User: The target is the ethanolamine utilization protein EutN: MIIAKVVGSIVATTKAEKLTGKKLLIVTPLDMKSIEEDGKPLVAIDTVGSGIGEVVLVVSGSSARQTEATTGVPVDAAIVGIVDQIEIQGNLTFSKGGS

The starting nanobody, numbered sequentially along its chain, is: QVQLVESGGGLVQAGGSLRLSCAASGRISSDSIMGWYRQAPGKQRELVAAITSGGITEYGDFVKGRFTISRGNAKNTVYLQMNSLSVEDTAVYYCAAMDPRYDGGRPIPGRYTIYWGQGTQVTVSS

Predicted complex (target, then binder):
């Protein structure tokens, strides 16, 4: 499981998208502590209704197929949550929308 | 306020075993996802293991059956049993909890706060 930022979507319909009724989004991996970009973009199926610019939780491999929305679907990565906050040792280091 | 406290790190010989523990102080939901990540010097932080409240597990590819994640009965504690350790397992091991976001005492589906521990050093000598 990694965190990533949603940076785009795929407009073309794919077999996985048709089977689940969910969108395919382009996400860029982030370092879970610093929230800096930390890897190459990948395609993930969106199970939670995330949007561009949001920080999301992404599962891959067999775990991507074990969500309620992806069970039995041939996908390699899935968005399973939206990250609103990150705390390290009781200190808030990330908050969606800022404060 | 939630703090994650790791324990069980240290020095071990190759082929040996360690058991890491992580306890949350403060309130986390029984629906949280807990896990372990590691970072070796000069490398990216990588997933070691994660476990849902329902007991569904995910492991990093490098684990290859050597490590087992488990969750305590109260679901605020997670363990990592590490067997057959090699020098390549030397890293700082971090506990993480992905807790559902609450609004008015109700969880918001699909929304999370991520908590990180301070990390514990695991060093494997040859």
């Amino acid at each position: 499981m990694i965190i990533a930022k949603v940076v785009g979507s795929i407009v073309a319909t794919t077999k996985a998208e048709k089977l689940t009724g969910k969108k395919l989004l382009i996400v860029t991996p982030l370092d879970m502590k610093s929230i800096e970009e930390d890897g190459k973009p990948l395609v993930a199926i969106d199970t939670v209704g995330s949007g561009i610019g949001e920080v999301v939780l992404v599962v891959s491999g067999s775990s991507a197929r074990q969500t309620e929305a992806t069970t039995g679907v041939p996908v390699d990565a899935a968005i399973v949550g939206i990250v609103d906050q990150i705390e390290i040792q009781g200190n808030l280091t990330f908050s969606k929308g800022g404060s | 306020q939630v703090q994650l406290v790791e324990s069980g790190g240290g020095l071990v010989q190759a082929g040996g075993s360690l058991r890491l523990s992580c306890a949350a102080s403060g309130r986390i939901s029984s629906d949280s996802i807990m896990g372990w990540y590691r970072q070796a010097p000069g490398k990216q932080r990588e997933l070691v293991a994660a476990i849902t409240s329902g007991g569904i597990t995910e492991y990093g590819d490098f684990v290859k059956g050597r490590f087992t994640i488990s969750r305590g009965n109260a679901k605020n504690t997670v363990y990592l049993q590490m067997n057959s350790l090699s020098v390549e397992d030397t890293a700082v091991y971090y506990c993480a909890a992905m807790d559902p976001r609450y609004d008015g005492g109700r969880p918001i589906p699909g929304r999370y706060t991520i908590y990180w521990g301070q990390g514990t050093q695991v060093t494997v000598s040859s």

Advisor: Nothing here is measured in a lab; the structures and the effects of each change are all computed predictions.

User: The binder's Glu58, in CDR2, hydrogen-bonds to the backbone of target Met1. Does changing glutamate 58 to alanine make a weaker binder?

Advisor: Yes, a far weaker one is predicted, with no reliable placement on the target. Alanine cannot make that side-chain bond, which may explain the loss.

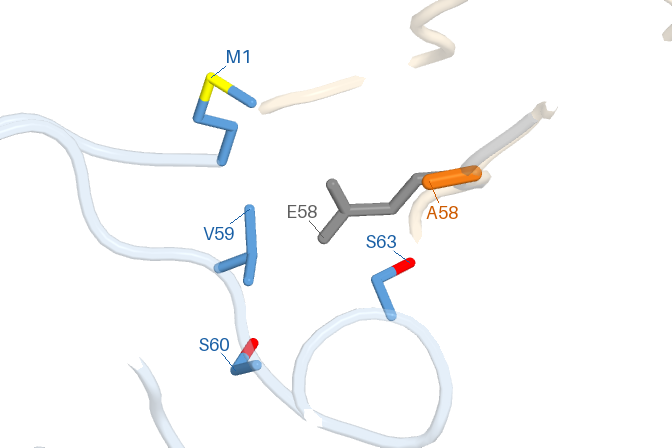
Glutamate 58 to alanine, overlaid on the baseline pose near target Met1 and Ser60, with the old side chain gray, the new one orange and target residues blue. Only one of the repeated predictions is pictured each time, with dashes for its possible hydrogen bonds; the text follows the consensus of the predictions, so the two can differ.

User: In CDR3, Ile114 rests against target Val83 and Ile86 and pairs its backbone with Gln85 and Glu87. Would the isoleucine 114 to methionine mutant outcompete the baseline?

Advisor: No, it is predicted to lose, and its pose is uncertain. A branched side chain probably suits this strand pairing better than a long, flexible one.

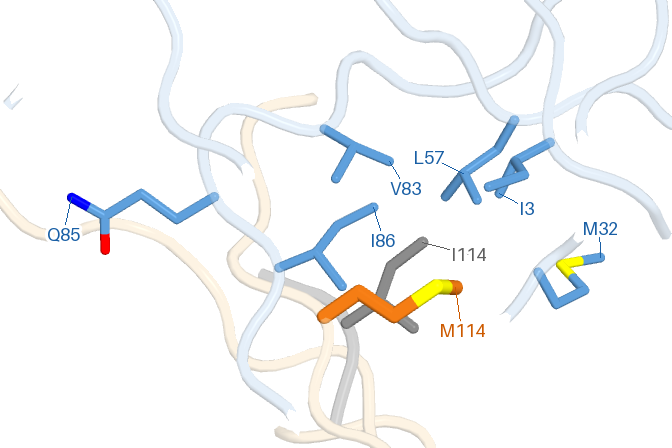
Isoleucine 114 to methionine, with target Val83, Gln85 and Ile86.

User: The binder's Arg111 lies against target Ile82 and Asp84, forms a salt bridge with Asp84 and sits near the like-charged Lys96. Is binding better or worse after changing arginine 111 to lysine?

Advisor: Much worse, the prediction says, and no dependable pose emerges. Lysine keeps the positive charge, so charge alone seems insufficient; shape or hydrogen-bond geometry may matter.

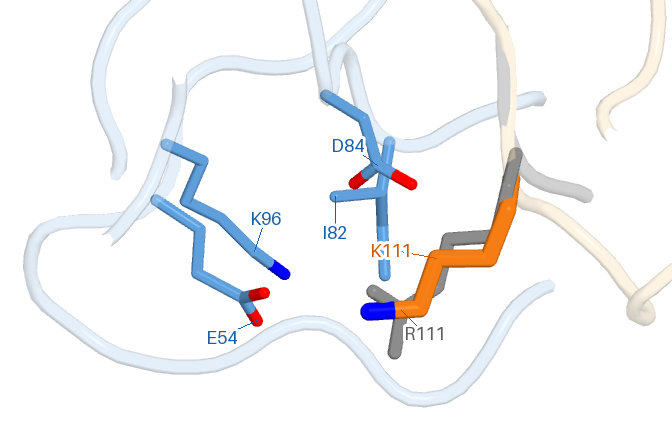
Arginine 111 to lysine, with target Ile82, Asp84 and Lys96.

User: Ile33, in CDR1, touches target Met1. True or false: changing isoleucine 33 to proline would favor binding.

Advisor: True, as predicted, and this mutant becomes the baseline. Pro33 has no consistent target contact here, but the binder's Gln44 and Glu58 gain hydrogen bonds to the backbones of target Asp38 and Ser60, respectively. Proline may help indirectly by restraining its loop.

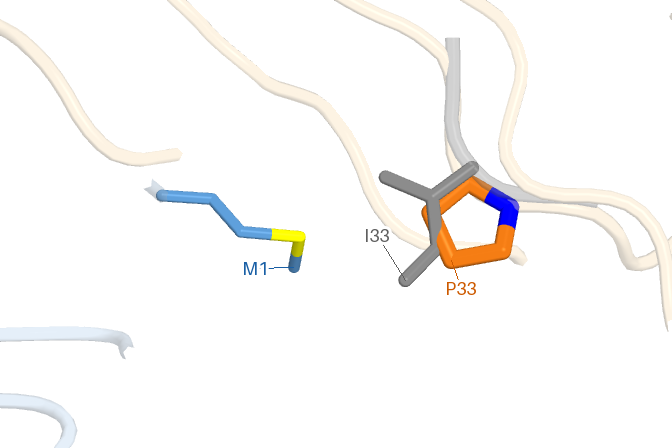
Isoleucine 33 to proline, beside target Met1.

User: The binder's Glu58 now touches target Val59 as well as bonding to Ser60, and its Tyr115 leans on target Glu87. Is glutamate 58 to serine, with tyrosine 115 to leucine, worth pursuing?

Advisor: No, it is predicted to bind worse. Ser58 only grazes target Ser63, while Leu115 keeps the Glu87 contact. New contacts from the binder's Gln1, Gln3 and Thr113 do not compensate. Losing glutamate's reach would fit the alanine result, though either change could be responsible.

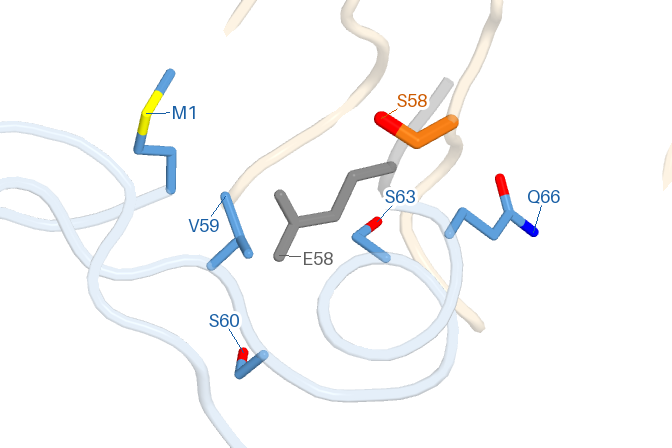
Glutamate 58 to serine, with target Val59, Ser60 and Ser63.

User: Met98, in CDR3, sits against target Met1 and Leu57. Is methionine 98 to tryptophan predicted to strengthen or weaken binding?

Advisor: Predicted to weaken it. Trp98 touches the same residues, but the binder's Glu58 loses its bond to target Ser60. The bulky ring may nudge the surfaces out of alignment.

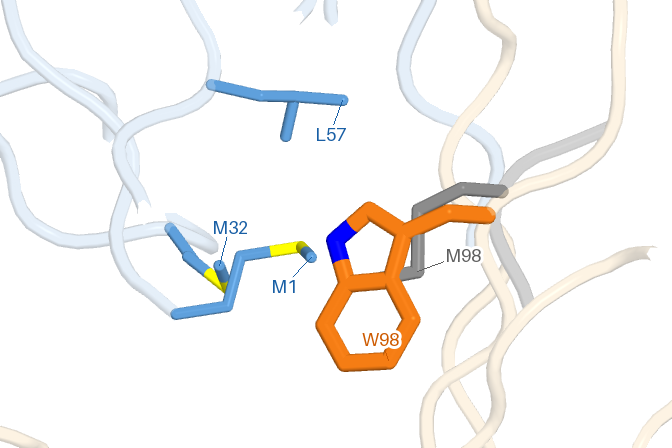
Methionine 98 to tryptophan, with target Met1, Met32 and Leu57.

User: Ile56, in CDR2, has no lasting contact with the target. Does isoleucine 56 to serine make a weaker binder?

Advisor: Not weaker, just about equivalent in the prediction, so the baseline keeps isoleucine. Serine does not engage the target either, which probably explains it.

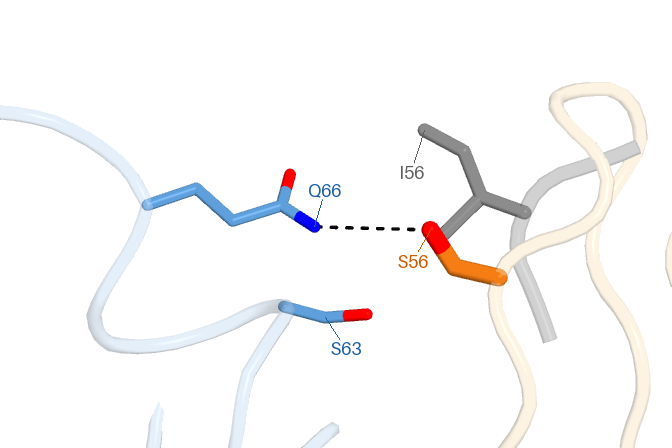
Isoleucine 56 to serine, with target Ser63 and Gln66.

User: The binder's Tyr112 contacts target Leu57 and Gly81 and pairs its backbone with Ile82 and Asp84; its neighbor Thr113 touches target Gln85. Would tyrosine 112 to methionine plus threonine 113 to proline outcompete the baseline?

Advisor: No, it is expected to lose heavily, with no trustworthy pose. Proline could distort the paired strand, but its effect cannot be separated from methionine's.

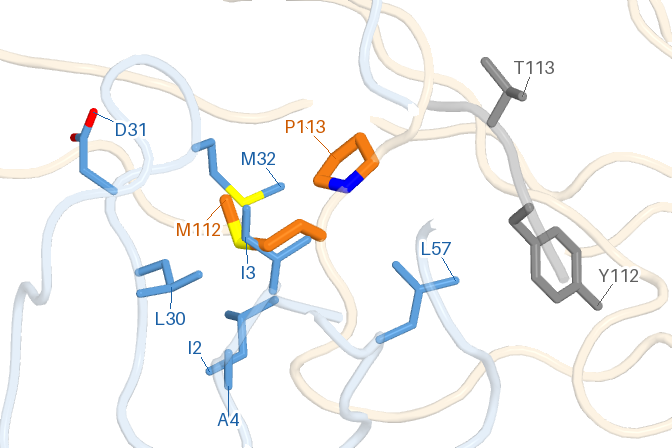
Tyrosine 112 to methionine and threonine 113 to proline, overlaid on the baseline pose, with target Ile3, Met32 and Leu57.

User: In this baseline, the binder's Arg111 forms salt bridges with target Glu54 and Asp84 and still touches Ile82. Is binding better or worse after arginine 111 to asparagine?

Advisor: Far worse, by prediction. Its contacts cannot be read reliably, but a short, neutral amide may cover Ile82 and Asp84 poorly.

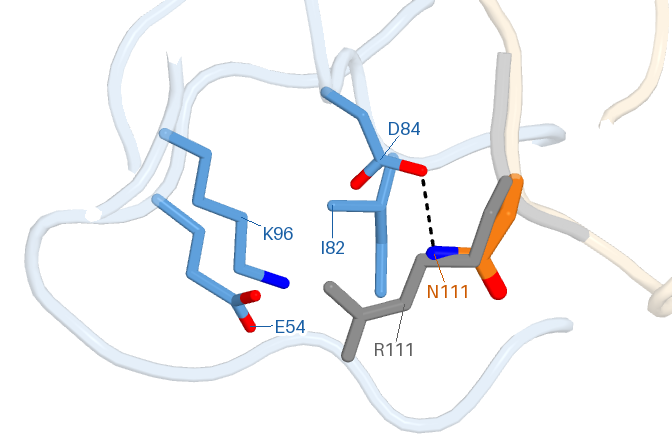
Arginine 111 to asparagine, with target Glu54, Ile82 and Asp84.

User: True or false: at that same salt-bridging position, arginine 111 to glutamate would favor binding.

Advisor: False; it is predicted to disfavor binding strongly. No convincing pose results, plausibly because target Glu54 and Asp84 repel the new negative charge.

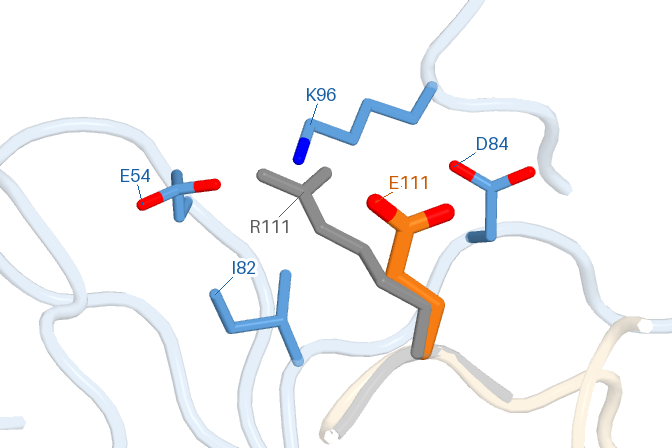
Arginine 111 to glutamate, with target Glu54, Asp84 and Lys96.

User: The binder's Gly110 pairs its backbone with target Ile82, and its Tyr112 covers target Leu57 and Gly81. Is glycine 110 to asparagine, with tyrosine 112 to aspartate, worth pursuing?

Advisor: No, predicted binding is much worse and the placement is unclear. Aspartate would bring charge to a nonpolar patch, and asparagine might crowd the backbone pairing; either could hurt.

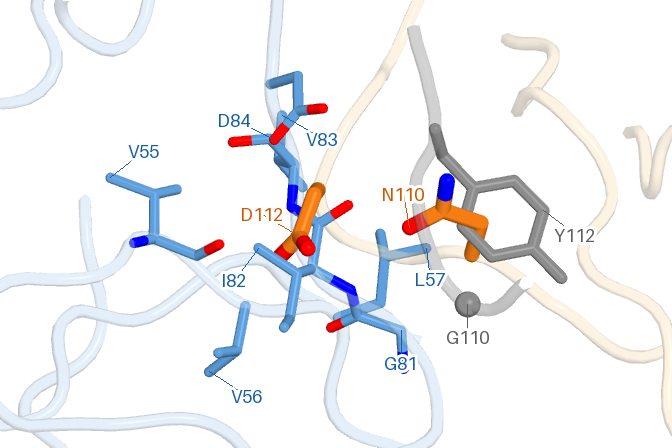
Glycine 110 to asparagine and tyrosine 112 to aspartate, overlaid on the baseline pose, with target Leu57, Gly81 and Ile82.

User: The binder's Tyr112 and Ile114 both touch target Leu57, with Ile114 also meeting Val83 and Ile86. Is tyrosine 112 to phenylalanine plus isoleucine 114 to asparagine predicted to strengthen or weaken binding?

Advisor: Predicted to weaken it greatly, leaving no settled pose. Polar asparagine among hydrophobic residues is the likelier cause, although this mutant does not isolate it.

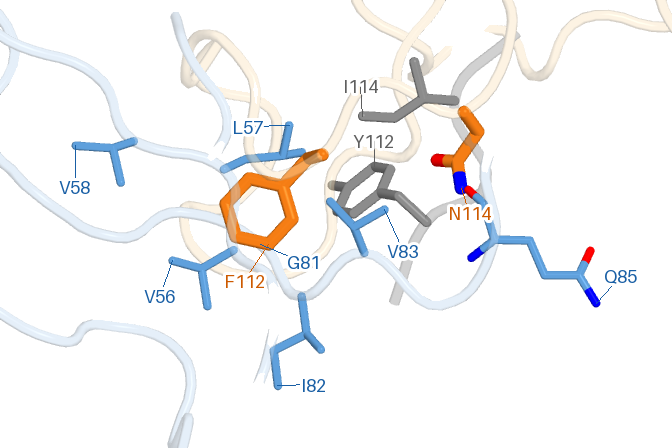
Tyrosine 112 to phenylalanine and isoleucine 114 to asparagine, overlaid on the baseline pose, with target Leu57, Val83 and Gln85.

User: The binder's Arg111 bridges to target Glu54 and Asp84, and its Thr113 rests on target Gln85. Does arginine 111 to histidine, with threonine 113 to lysine, make a weaker binder?

Advisor: Not weaker; it is predicted to be stronger, in fact, and both changes enter the baseline. His111 gives up the salt bridges but stays against Ile82 and Asp84, hydrogen-bonds to Asp84 and no longer sets a like charge near target Lys96. Lys113 hydrogen-bonds to Gln85 and forms a salt bridge with target Glu87.

Elsewhere, the binder's Arg45 gains contact with target Lys33, while its Tyr37, Glu58 and Ile114 lose interactions with target Met1, Ser60 and Leu57, respectively. Histidine's flat ring may stand in for arginine's flat tip while lysine adds attraction, but neither earns the credit alone.

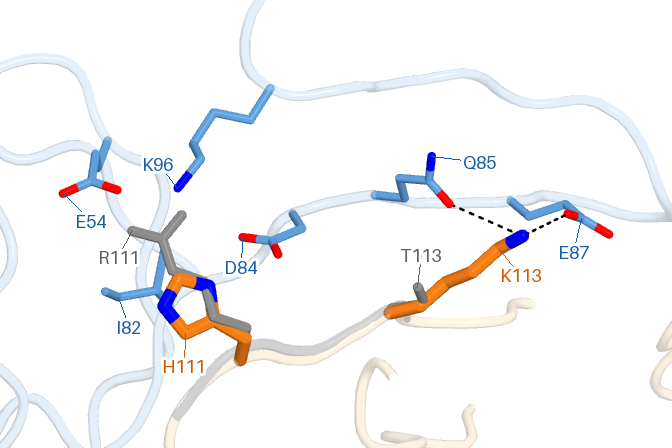
Arginine 111 to histidine and threonine 113 to lysine, with target Ile82, Asp84, Gln85 and Glu87.

User: The binder's Tyr115 still leans on target Glu87. True or false: tyrosine 115 to histidine would favor binding.

Advisor: False; predicted binding is essentially unaffected, and tyrosine stays. His115 replaces the packing with a hydrogen bond to Glu87. The binder's Tyr37 regains its contact with target Met1, and its Arg45 loses the one with Lys33, so the trades may cancel.

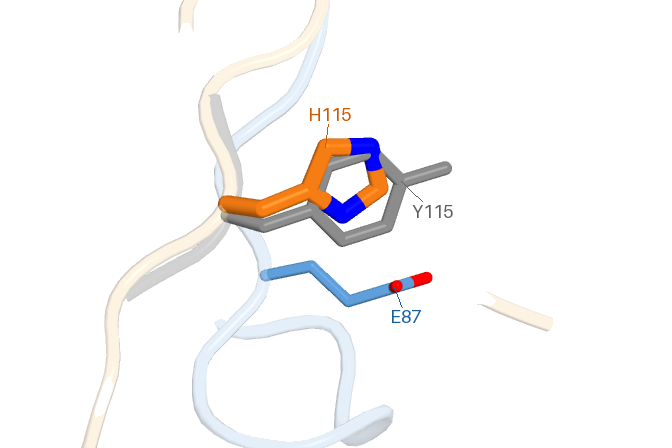
Tyrosine 115 to histidine, beside target Glu87.

User: The binder's Tyr112 still lies over target Leu57 and Gly81. Would the tyrosine 112 to isoleucine mutant outcompete the baseline?

Advisor: Yes, it is predicted to, and it becomes the baseline. Ile112 keeps Leu57 and the backbone bonds to target Ile82 and Asp84, and touches Val83 instead of Gly81. The binder's Ala50 also meets target Met1. A compact, branched hydrophobe probably suits both the strand and this nonpolar patch.

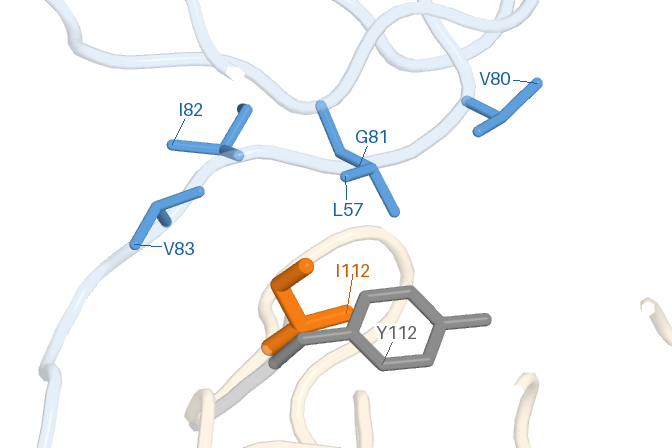
Tyrosine 112 to isoleucine, with target Leu57, Gly81 and Val83.

User: The binder's Ile56 now just brushes target Ser63 and Gln66. In this setting, is binding better or worse after isoleucine 56 to serine?

Advisor: Neither; it is expected to be similar, and the baseline stands. Ser56 holds no persistent contact, suggesting those glancing touches contribute little.

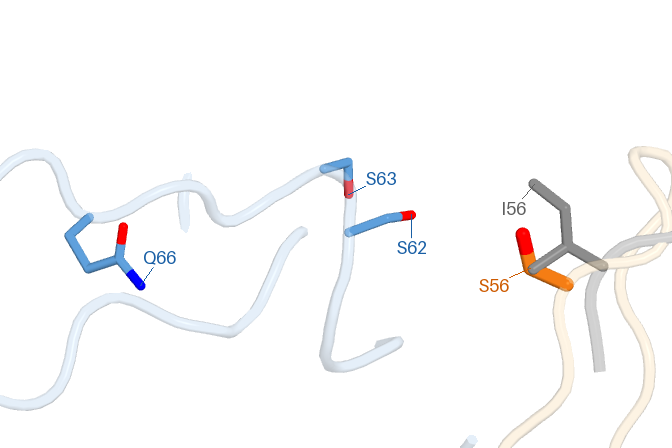
Isoleucine 56 to serine, with target Ser62, Ser63 and Gln66.

User: Which design comes out best overall?

Advisor: It combines isoleucine 33 to proline, arginine 111 to histidine, tyrosine 112 to isoleucine and threonine 113 to lysine. Its predicted binding is far better than the starting design's, though confidence in the modelled interface is only moderate.

Its sequence is: QVQLVESGGGLVQAGGSLRLSCAASGRISSDSPMGWYRQAPGKQRELVAAITSGGITEYGDFVKGRFTISRGNAKNTVYLQMNSLSVEDTAVYYCAAMDPRYDGGRPIPGHIKIYWGQGTQVTVSS

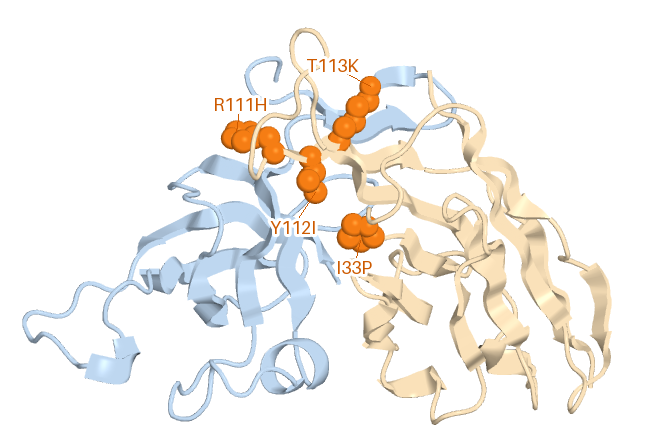
The whole final complex, with the target pale blue, the binder pale orange and side chains that differ from the start as orange spheres.

User: What does this target want from a binder?

Advisor: The predictions favor a strand, binder residues 110 to 116, that pairs its backbone with the target from Ile82 to Gln89. On one face they favor branched hydrophobes at 112 and 114, against target Leu57, Val83 and Ile86. On the other they favor histidine at 111 together with lysine at 113, meeting target Asp84, Gln85 and Glu87. Around target Met1, they favor the binder's Pro33, Glu58 and Met98. Serine at 56 and histidine at 115 are tolerated without gain.

They disfavor lysine, asparagine or glutamate at 111, methionine at 114, tryptophan at 98 and alanine at 58. Proline within the strand and polar side chains on its hydrophobic face also look best avoided, though that evidence comes only from paired changes.